The target is a sucrose-phosphatase C-terminal domain-containing protein from Halobacteriales.

Target sequence: MPLRLALDGWDMVTPSACRAEINALHEFFVAWFDGSVPRRKLSRLERALAPEFEMVTTEGERVDHAALVDGLAESYGRTEGESFDIEVRDVEALGLFEDHAVVRYEEWQRRGEEDTGRVSMALFRGDADAPEGVVWVTLQETALEG

Starting minibinder sequence: MKRRRRFSKRFQKKLERFLKKRSYFIEKIEEEFGRRSGGSSKERRRLRELLEKAFEEQYELLVKQLEKEEQ

Modelled complex:
């Protein structure tokens, strides 16, 4: 039996947890835009974000925690009755240090017959209270033209 | 980084935007690392090297895409 002593209280980060969070959040986004989950589940995003979260969009806009949550709240049901999907591809943990991970992945959105893609780089921090055990600290997206 | 290539103004703007986003991302990570670790020089150098390598790889992908589209 391996030694498993008093390990609670460590905010561990693993590539697997980051991959699970990336996949789960994007599945949540698809359901959110489709109107398939209750509006109170906005908390899924809120629980996944570090308080200091900030991202830079494909257009170069800085969006912080509050702005992202408000934007998602305003987008509920936007694709209801439409063909819309998000495919996450090529999730790769580029490095782990202390309780953080830098992860690169692709996000491909299909809306009708139009595909759009982006390559994203994210910084995660371990957080046992988060839905998948990690929180998004920062994110940068670069558009790929389809 | 070898030879400069002719890209449309649209794609040149995309490259410039990428470089600005890289700078912002690195700055944000360094702020978070300084907040939590207190600024170990060795850990900062390792973080910087990791980020620089990762962004160089993204840059190469972006350039390949732009070259394909200009063709």
């Amino acid at each position: 039996m391996p030694l498993r002593l008093a390990l609670d209280g460590w905010d561990m980060v693993t590539p697997s947890a980051c991959r699970a969070e990336i996949n789960a959040l994007h599945e949540f986004f698809v359901a959110w835009f489709d109107g398939s989950v209750p509006r109170r589940k906005l908390s899924r995003l809120e629980r996944a974000l570090a308080p200091e979260f900030e991202m830079v969009t494909t257009e170069g806009e800085r969006v912080d925690h509050a702005a992202l949550v408000d934007g998602l709240a305003e987008s509920y049901g936007r694709t209801e009755g439409e063909s819309f999907d998000i495919e996450v591809r090529d999730v790769e943990a580029l490095g782990l240090f202390e309780d953080h991970a830098v992860v690169r992945y692709e996000e491909w959105q299909r809306r009708g017959e139009e595909d759009t893609g982006r390559v994203s780089m994210a910084l995660f921090r371990g957080d046992a209270d988060a839905p998948e055990g990690v929180v998004w600290v920062t994110l940068q997206e670069t558009a790929l033209e389809g | 980084m070898k030879r400069r290539r002719r890209f449309s103004k649209r794609f040149q703007k995309k490259l410039e935007r990428f470089l600005k986003k890289r700078s912002y991302f690195i700055e944000k990570i360094e702020e978070e690392f300084g907040r939590r670790s207190g600024g170990s020089s060795k850990e900062r150098r390792r973080l910087r090297e990791l980020l620089e390598k990762a962004f160089e790889e993204q840059y190469e992908l972006l350039v390949k895409q732009l070259e394909k589209e200009e063709q």

Nothing here has been measured; every structure and outcome is a computed prediction.

## Step 1: Q65H

Problem: With the starting binder as the baseline, should I expect Q65H, in its second helix, to leave binding intact or change it?

Solution: Predicted binding stays about the same, so the edit is not kept. H65 rests against target E145 and hydrogen-bonds to its backbone, but the starting binder has no reliable placement to compare with.

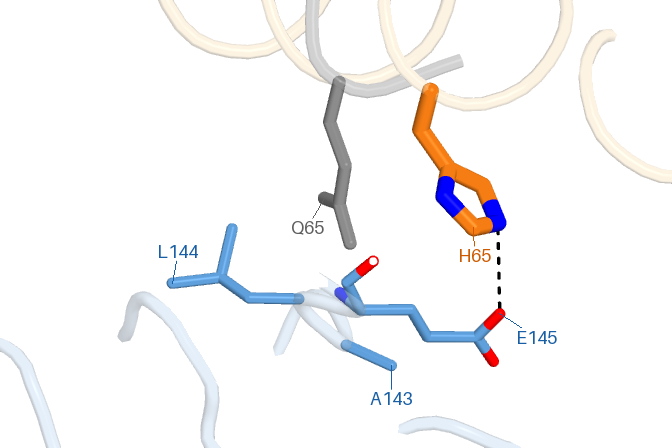
Binder edit Q65H near target A143, L144 and E145, with the old side chain gray, the new one orange and target residues blue. The close-ups each come from a single predicted structure, whose polar contacts are dashed; a bond that most other predictions lack is treated as absent in the text.

## Step 2: R36H

Problem: In what direction, if any, would R36H in helix 1 move binding?

Solution: Upward, by prediction, and R36H enters the baseline. The binder now takes a defined position, with H36 against target H100. A compact ring may suit that histidine better than a long, charged arginine does.

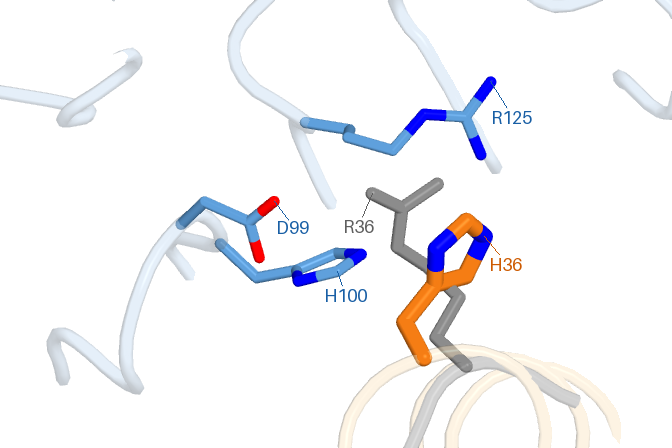
Binder edit R36H with target D99, H100 and R125.

## Step 3: S37M/E57K

Problem: Would you say S37M/E57K pushes affinity up or down?

Solution: Predicted affinity goes down, and the baseline stands. S37 in helix 1 has no consistent target partner, whereas E57 in helix 2 forms a salt bridge with target R104. The variant cannot be placed reliably. Putting lysine opposite arginine is a plausible cause, though neither edit is tested alone.

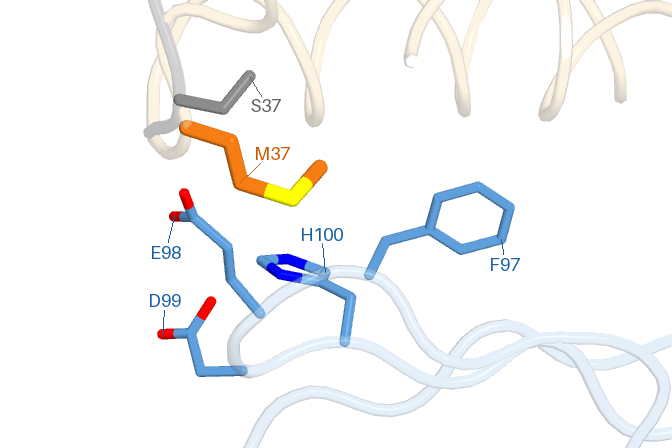
Binder edit S37M with target F97, E98, D99 and H100.

## Step 4: F55T/E57D

Problem: Does the helix 2 variant F55T/E57D weaken or strengthen association with the target?

Solution: It weakens the modelled association and is dropped. In the baseline, binder F55 lies against target M121 and binder E57 pairs with target R104; the variant has no clear binding position. Threonine offers less nonpolar surface and aspartate has less reach, so either could be responsible.

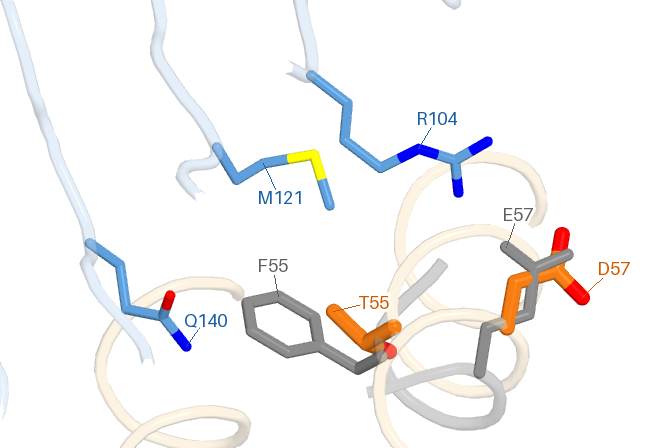
Binder edits F55T/E57D with target R104, M121 and Q140.

## Step 5: L50I

Problem: Does L50I in helix 2 weaken or strengthen binding?

Solution: It strengthens predicted binding and is carried forward. Leucine meets target L94, F97 and V102, while isoleucine meets only L94 here, so the contacts do not explain the gain. Isoleucine branches closer to the backbone, which may fit this hydrophobic patch better.

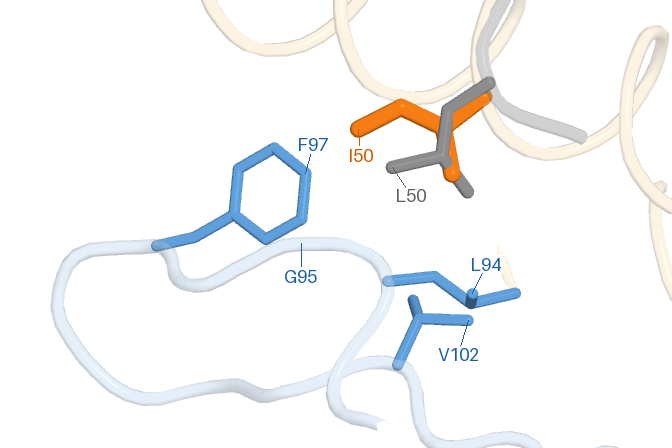
Binder edit L50I with target L94, G95, F97 and V102.

## Step 6: F33S

Problem: Should I expect F33S in helix 1 to leave binding intact or change it?

Solution: Expect a large change for the worse; F33 stays. Phenylalanine touches target F97 and H100, but serine keeps only F97. Some contacts appear elsewhere along the helix while others vanish, including the salt bridge from binder K28 to target E54. Serine is probably too small and polar for this site.

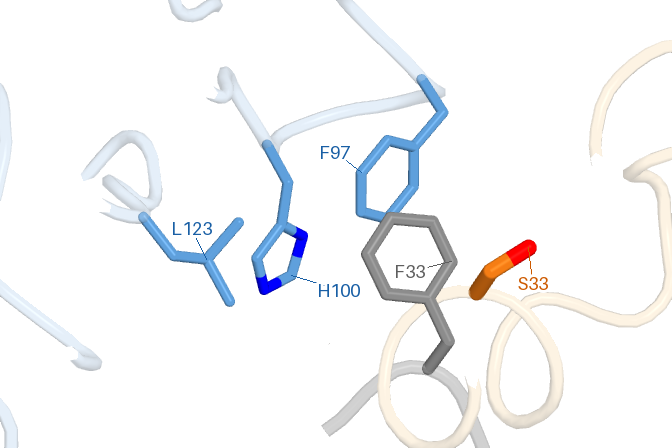
Binder edit F33S with target F97, H100 and L123.

## Step 7: I50W

Problem: In what direction, if any, would I50W in helix 2 move binding?

Solution: Sharply downward in the prediction, so I50 remains. Isoleucine sits against target L94, whereas the tryptophan variant finds no dependable position. Its large ring may not fit where leucine and isoleucine do.

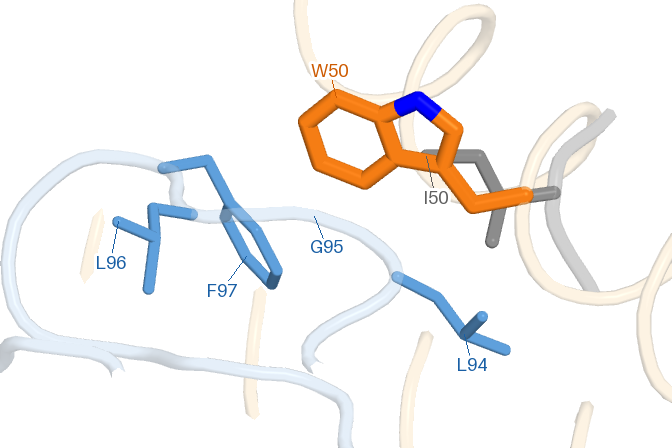
Binder edit I50W with target L94, G95, L96 and F97.

## Step 8: Y24W

Problem: In your view, does Y24W in helix 1 push affinity up or down?

Solution: Computed affinity goes up, and Y24W joins the baseline. Tryptophan gives up tyrosine's hydrogen bond to target E54, but still covers target E54, V56 and R62 and extends to M55 and T138. The broader ring seems to suit this stretch of strands. Elsewhere, binder R17 and K21 gain hydrogen bonds to the target backbone and binder K14 pairs with target E145, while binder Q58 loses its bond to target T142.

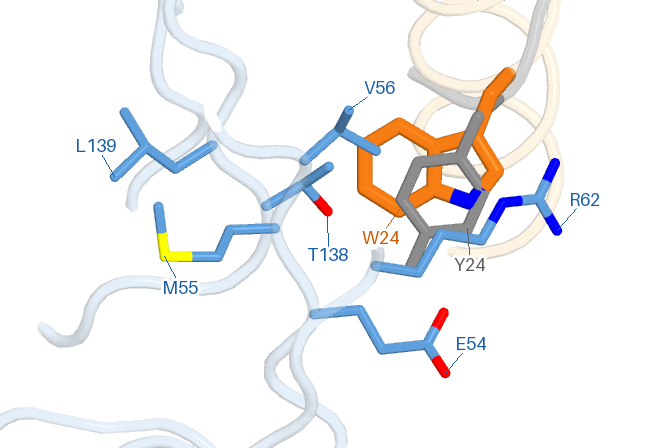
Binder edit Y24W with target E54, M55, V56, R62 and T138.

## Step 9: K14I/R17S/F25L/E43D

Problem: Does the K14I/R17S/F25L/E43D variant weaken or strengthen the association?

Solution: It greatly weakens the predicted association and is discarded. In helix 1, I14 loses the salt bridge to target E145, and S17 loses contact with target E59 and G60. Binder L25 retains target M121, T138 and Q140 but no longer reaches A122 or L139. In helix 2, D43 touches target F97, where E43 lay near the like charge of target E98. The helix 1 losses probably add up, but no edit can be singled out.

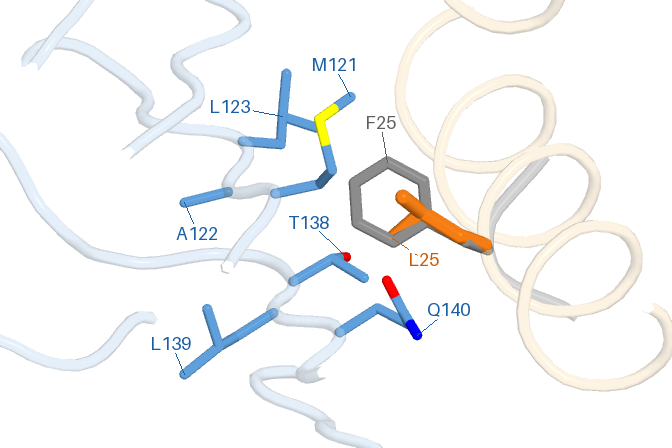
Binder edit F25L with target M121, A122, T138, L139 and Q140.

## Step 10: E43P/E69Q

Problem: Does E43P/E69Q in helix 2 weaken or strengthen binding?

Solution: It weakens modelled binding, so neither edit is kept. The edits remove negative charges near target E98 and E145, but P43 only grazes target F97, and Q69 only grazes E145. Binder R46 also loses its hydrogen bond to the backbone of target L96. Proline may disturb the helix, though its effect is not isolated.

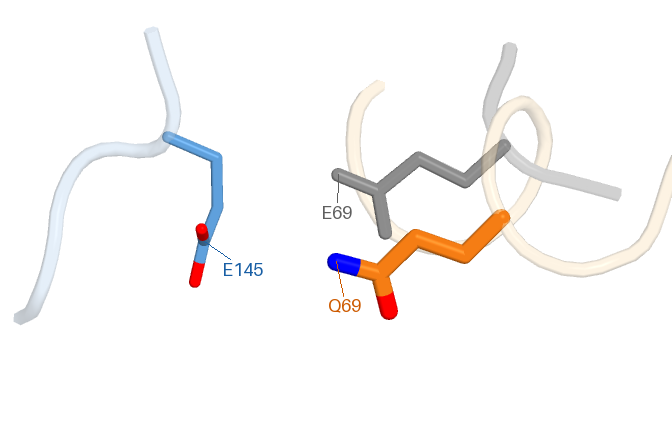
Binder edit E69Q with target E145.

## Step 11: E32L

Problem: Should I expect E32L in helix 1 to preserve binding or change it?

Solution: The prediction is far worse, and E32 stays. Despite lying near the like charge of target E52, this glutamate forms a salt bridge with target R125 and a hydrogen bond with target H100. Leucine can make neither and merely brushes target L123, V137 and T138. The polar pairings appear to outweigh any repulsion.

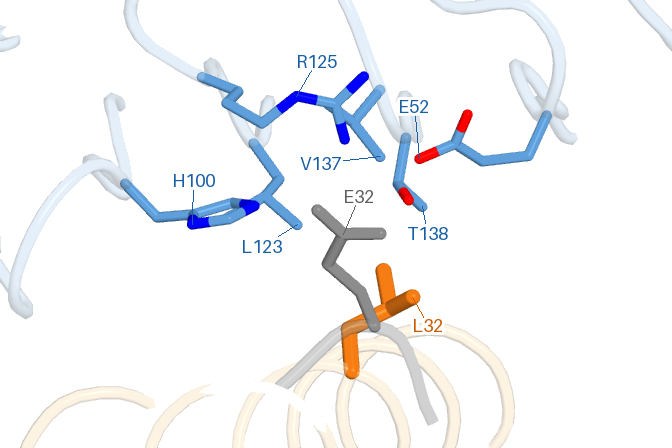
Binder edit E32L with target E52, H100, L123, R125 and V137.

## Step 12: R46M

Problem: Which way, if any, would R46M in helix 2 move binding?

Solution: Downward, as computed, so R46 is retained. Arginine lies against target F97 and hydrogen-bonds to the backbone of target L96; methionine meets target L3 instead. Binder E32 also loses its salt bridge to target R125, so part of the cost may be indirect.

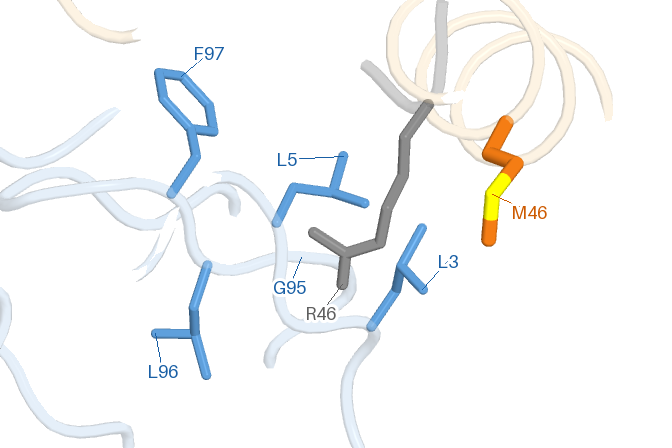
Binder edit R46M with target L3, L96 and F97.

## Step 13: I50W

Problem: With W24 now in the baseline, would you say I50W pushes affinity up or down?

Solution: Predicted affinity again falls steeply, and the edit is rejected. This time tryptophan has a defined position, touching target L3, L94, G95 and V102, where isoleucine touches L94 and F97. Binder F33 loses target H100, and binder R46 loses its bond to target L96. The extra bulk seems to displace neighbouring contacts.

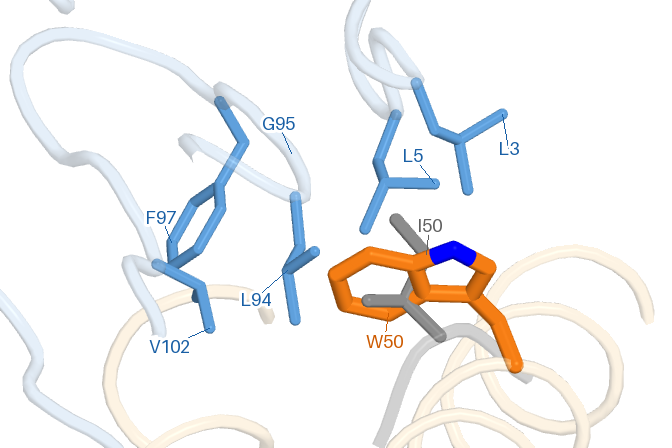
Binder edit I50W with target L3, L94, G95, F97 and V102.

## Step 14: K21A

Problem: Does the K21A variant, in helix 1, weaken or strengthen the association?

Solution: Neither, by prediction, and the baseline is unchanged. Alanine loses lysine's hydrogen bonds to the backbone of target T57 and E141, but keeps target V56 and adds Q140. Those bonds seem to bring little net benefit.

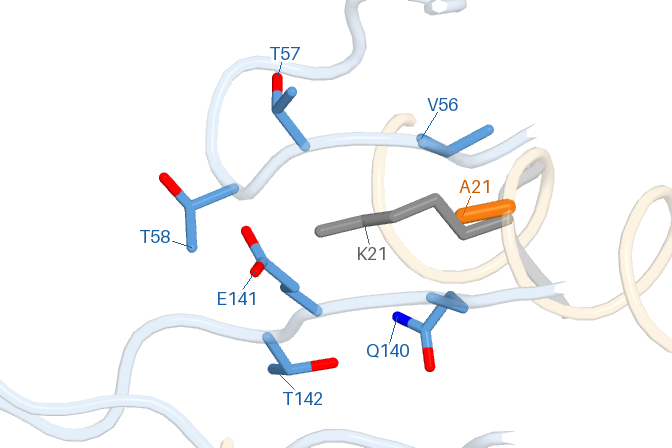
Binder edit K21A with target V56, T57, Q140 and E141.

## Step 15: Q65H

Problem: Does Q65H weaken or strengthen binding on the current baseline?

Solution: Neither; predicted binding is about level, and the edit is left out. Glutamine skims target A143, L144 and E145, while histidine settles against L144 and hydrogen-bonds to its backbone. The loss of the salt bridge from binder K14 to target E145 may offset this.

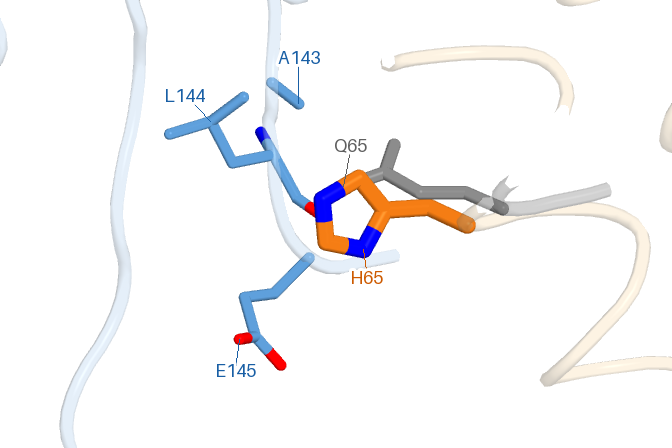
Binder edit Q65H with target A143, L144 and E145.

## Step 16: K21N/A54G

Problem: Should I expect K21N/A54G to leave binding intact or change it?

Solution: Expect a change for the better; both edits enter the baseline. N21 keeps target V56 and the backbone bond to target T57, losing the one to E141. In helix 2, G54 makes only faint contact with target L94 and M121, where alanine rested on M121. Binder I50, Q58 and L61 gain contacts with target V102, T142 and V119, respectively. Removing a methyl group may let the helix sit closer, but the credit belongs to the pair.

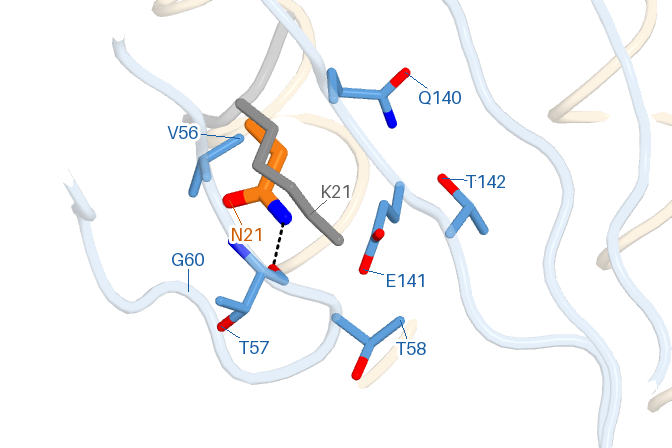
Binder edit K21N with target V56, T57, Q140 and E141.

## Step 17: I29A/F33V/E43I/Q65H

Problem: In what direction, if any, would I29A/F33V/E43I/Q65H move binding?

Solution: Upward in the prediction, and all are kept. In helix 1, A29 only grazes target L123, where isoleucine met L123 and T138; V33 keeps target H100 and L123 but loses F97. In helix 2, I43 skims target F97 just as glutamate did, and H65 retains target L144 and the backbone bond to E145. Binder L51 gains target M121 as binder I50 loses target V102. These contacts do not clearly explain the gain or point to any one edit.

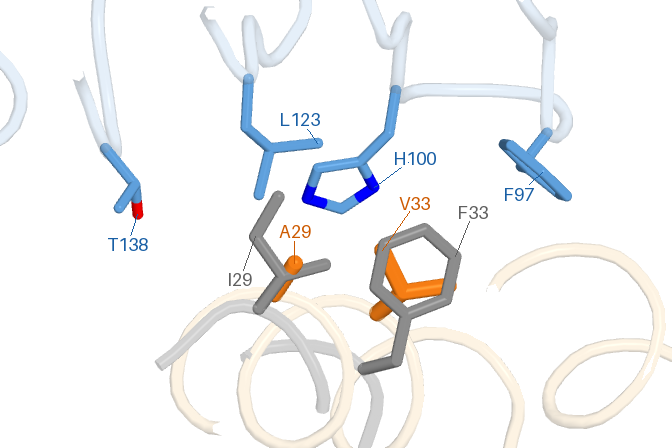
Binder edits I29A/F33V with target F97, H100, L123 and T138.

## The resulting design

The best design carries K21N/Y24W/I29A/F33V/R36H/E43I/L50I/A54G/Q65H. It is predicted to bind far better than the start, with a confidently modelled interface.

Final sequence: MKRRRRFSKRFQKKLERFLKNRSWFIEKAEEEVGRHSGGSSKIRRRLREILEKGFEEQYELLVKHLEKEEQ

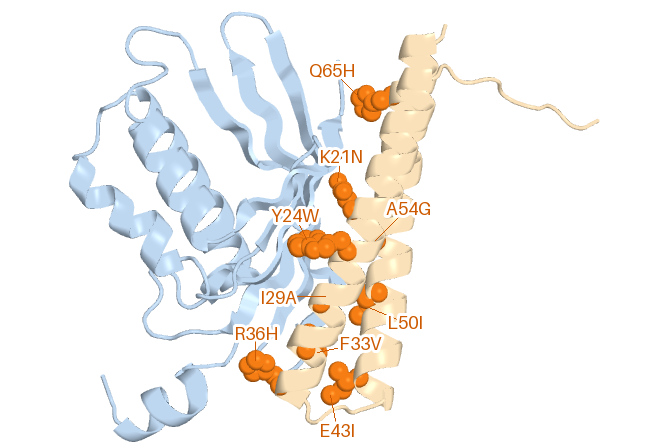
The final complex, with the target pale blue, the binder pale orange and side chains that differ from the start as orange spheres.

## What does this target want from a binder?

The predictions favor two helices covering the target's strands, combining nonpolar contact with specific polar pairings. On binder helix 1, they favor tryptophan at 24, across target E54, M55, V56, R62 and T138, and glutamate at 32, paired with target R125 and H100. A nonpolar residue at binder position 33 and histidine at 36 also meet H100. Binder F25 covers the area around target M121 and L139, while binder K14, R17 and K28 pair with target glutamates, though none of these is tested alone. Binder position 21 tolerates shorter side chains.

On binder helix 2, the predictions favor isoleucine at 50 against target L94 and F97, and arginine at 46 beside F97. Binder L51 and F55 cover target M121, and binder Q58 hydrogen-bonds to target Q140 and T142. Support for binder G54, F55 and E57 comes only from combined edits, and H65 alone makes little difference.

The predictions argue against a bulky tryptophan at binder position 50, serine at 33, and nonpolar replacements for E32 or R46. Less certainly, they disfavor a positive charge facing target R104 and proline at binder position 43.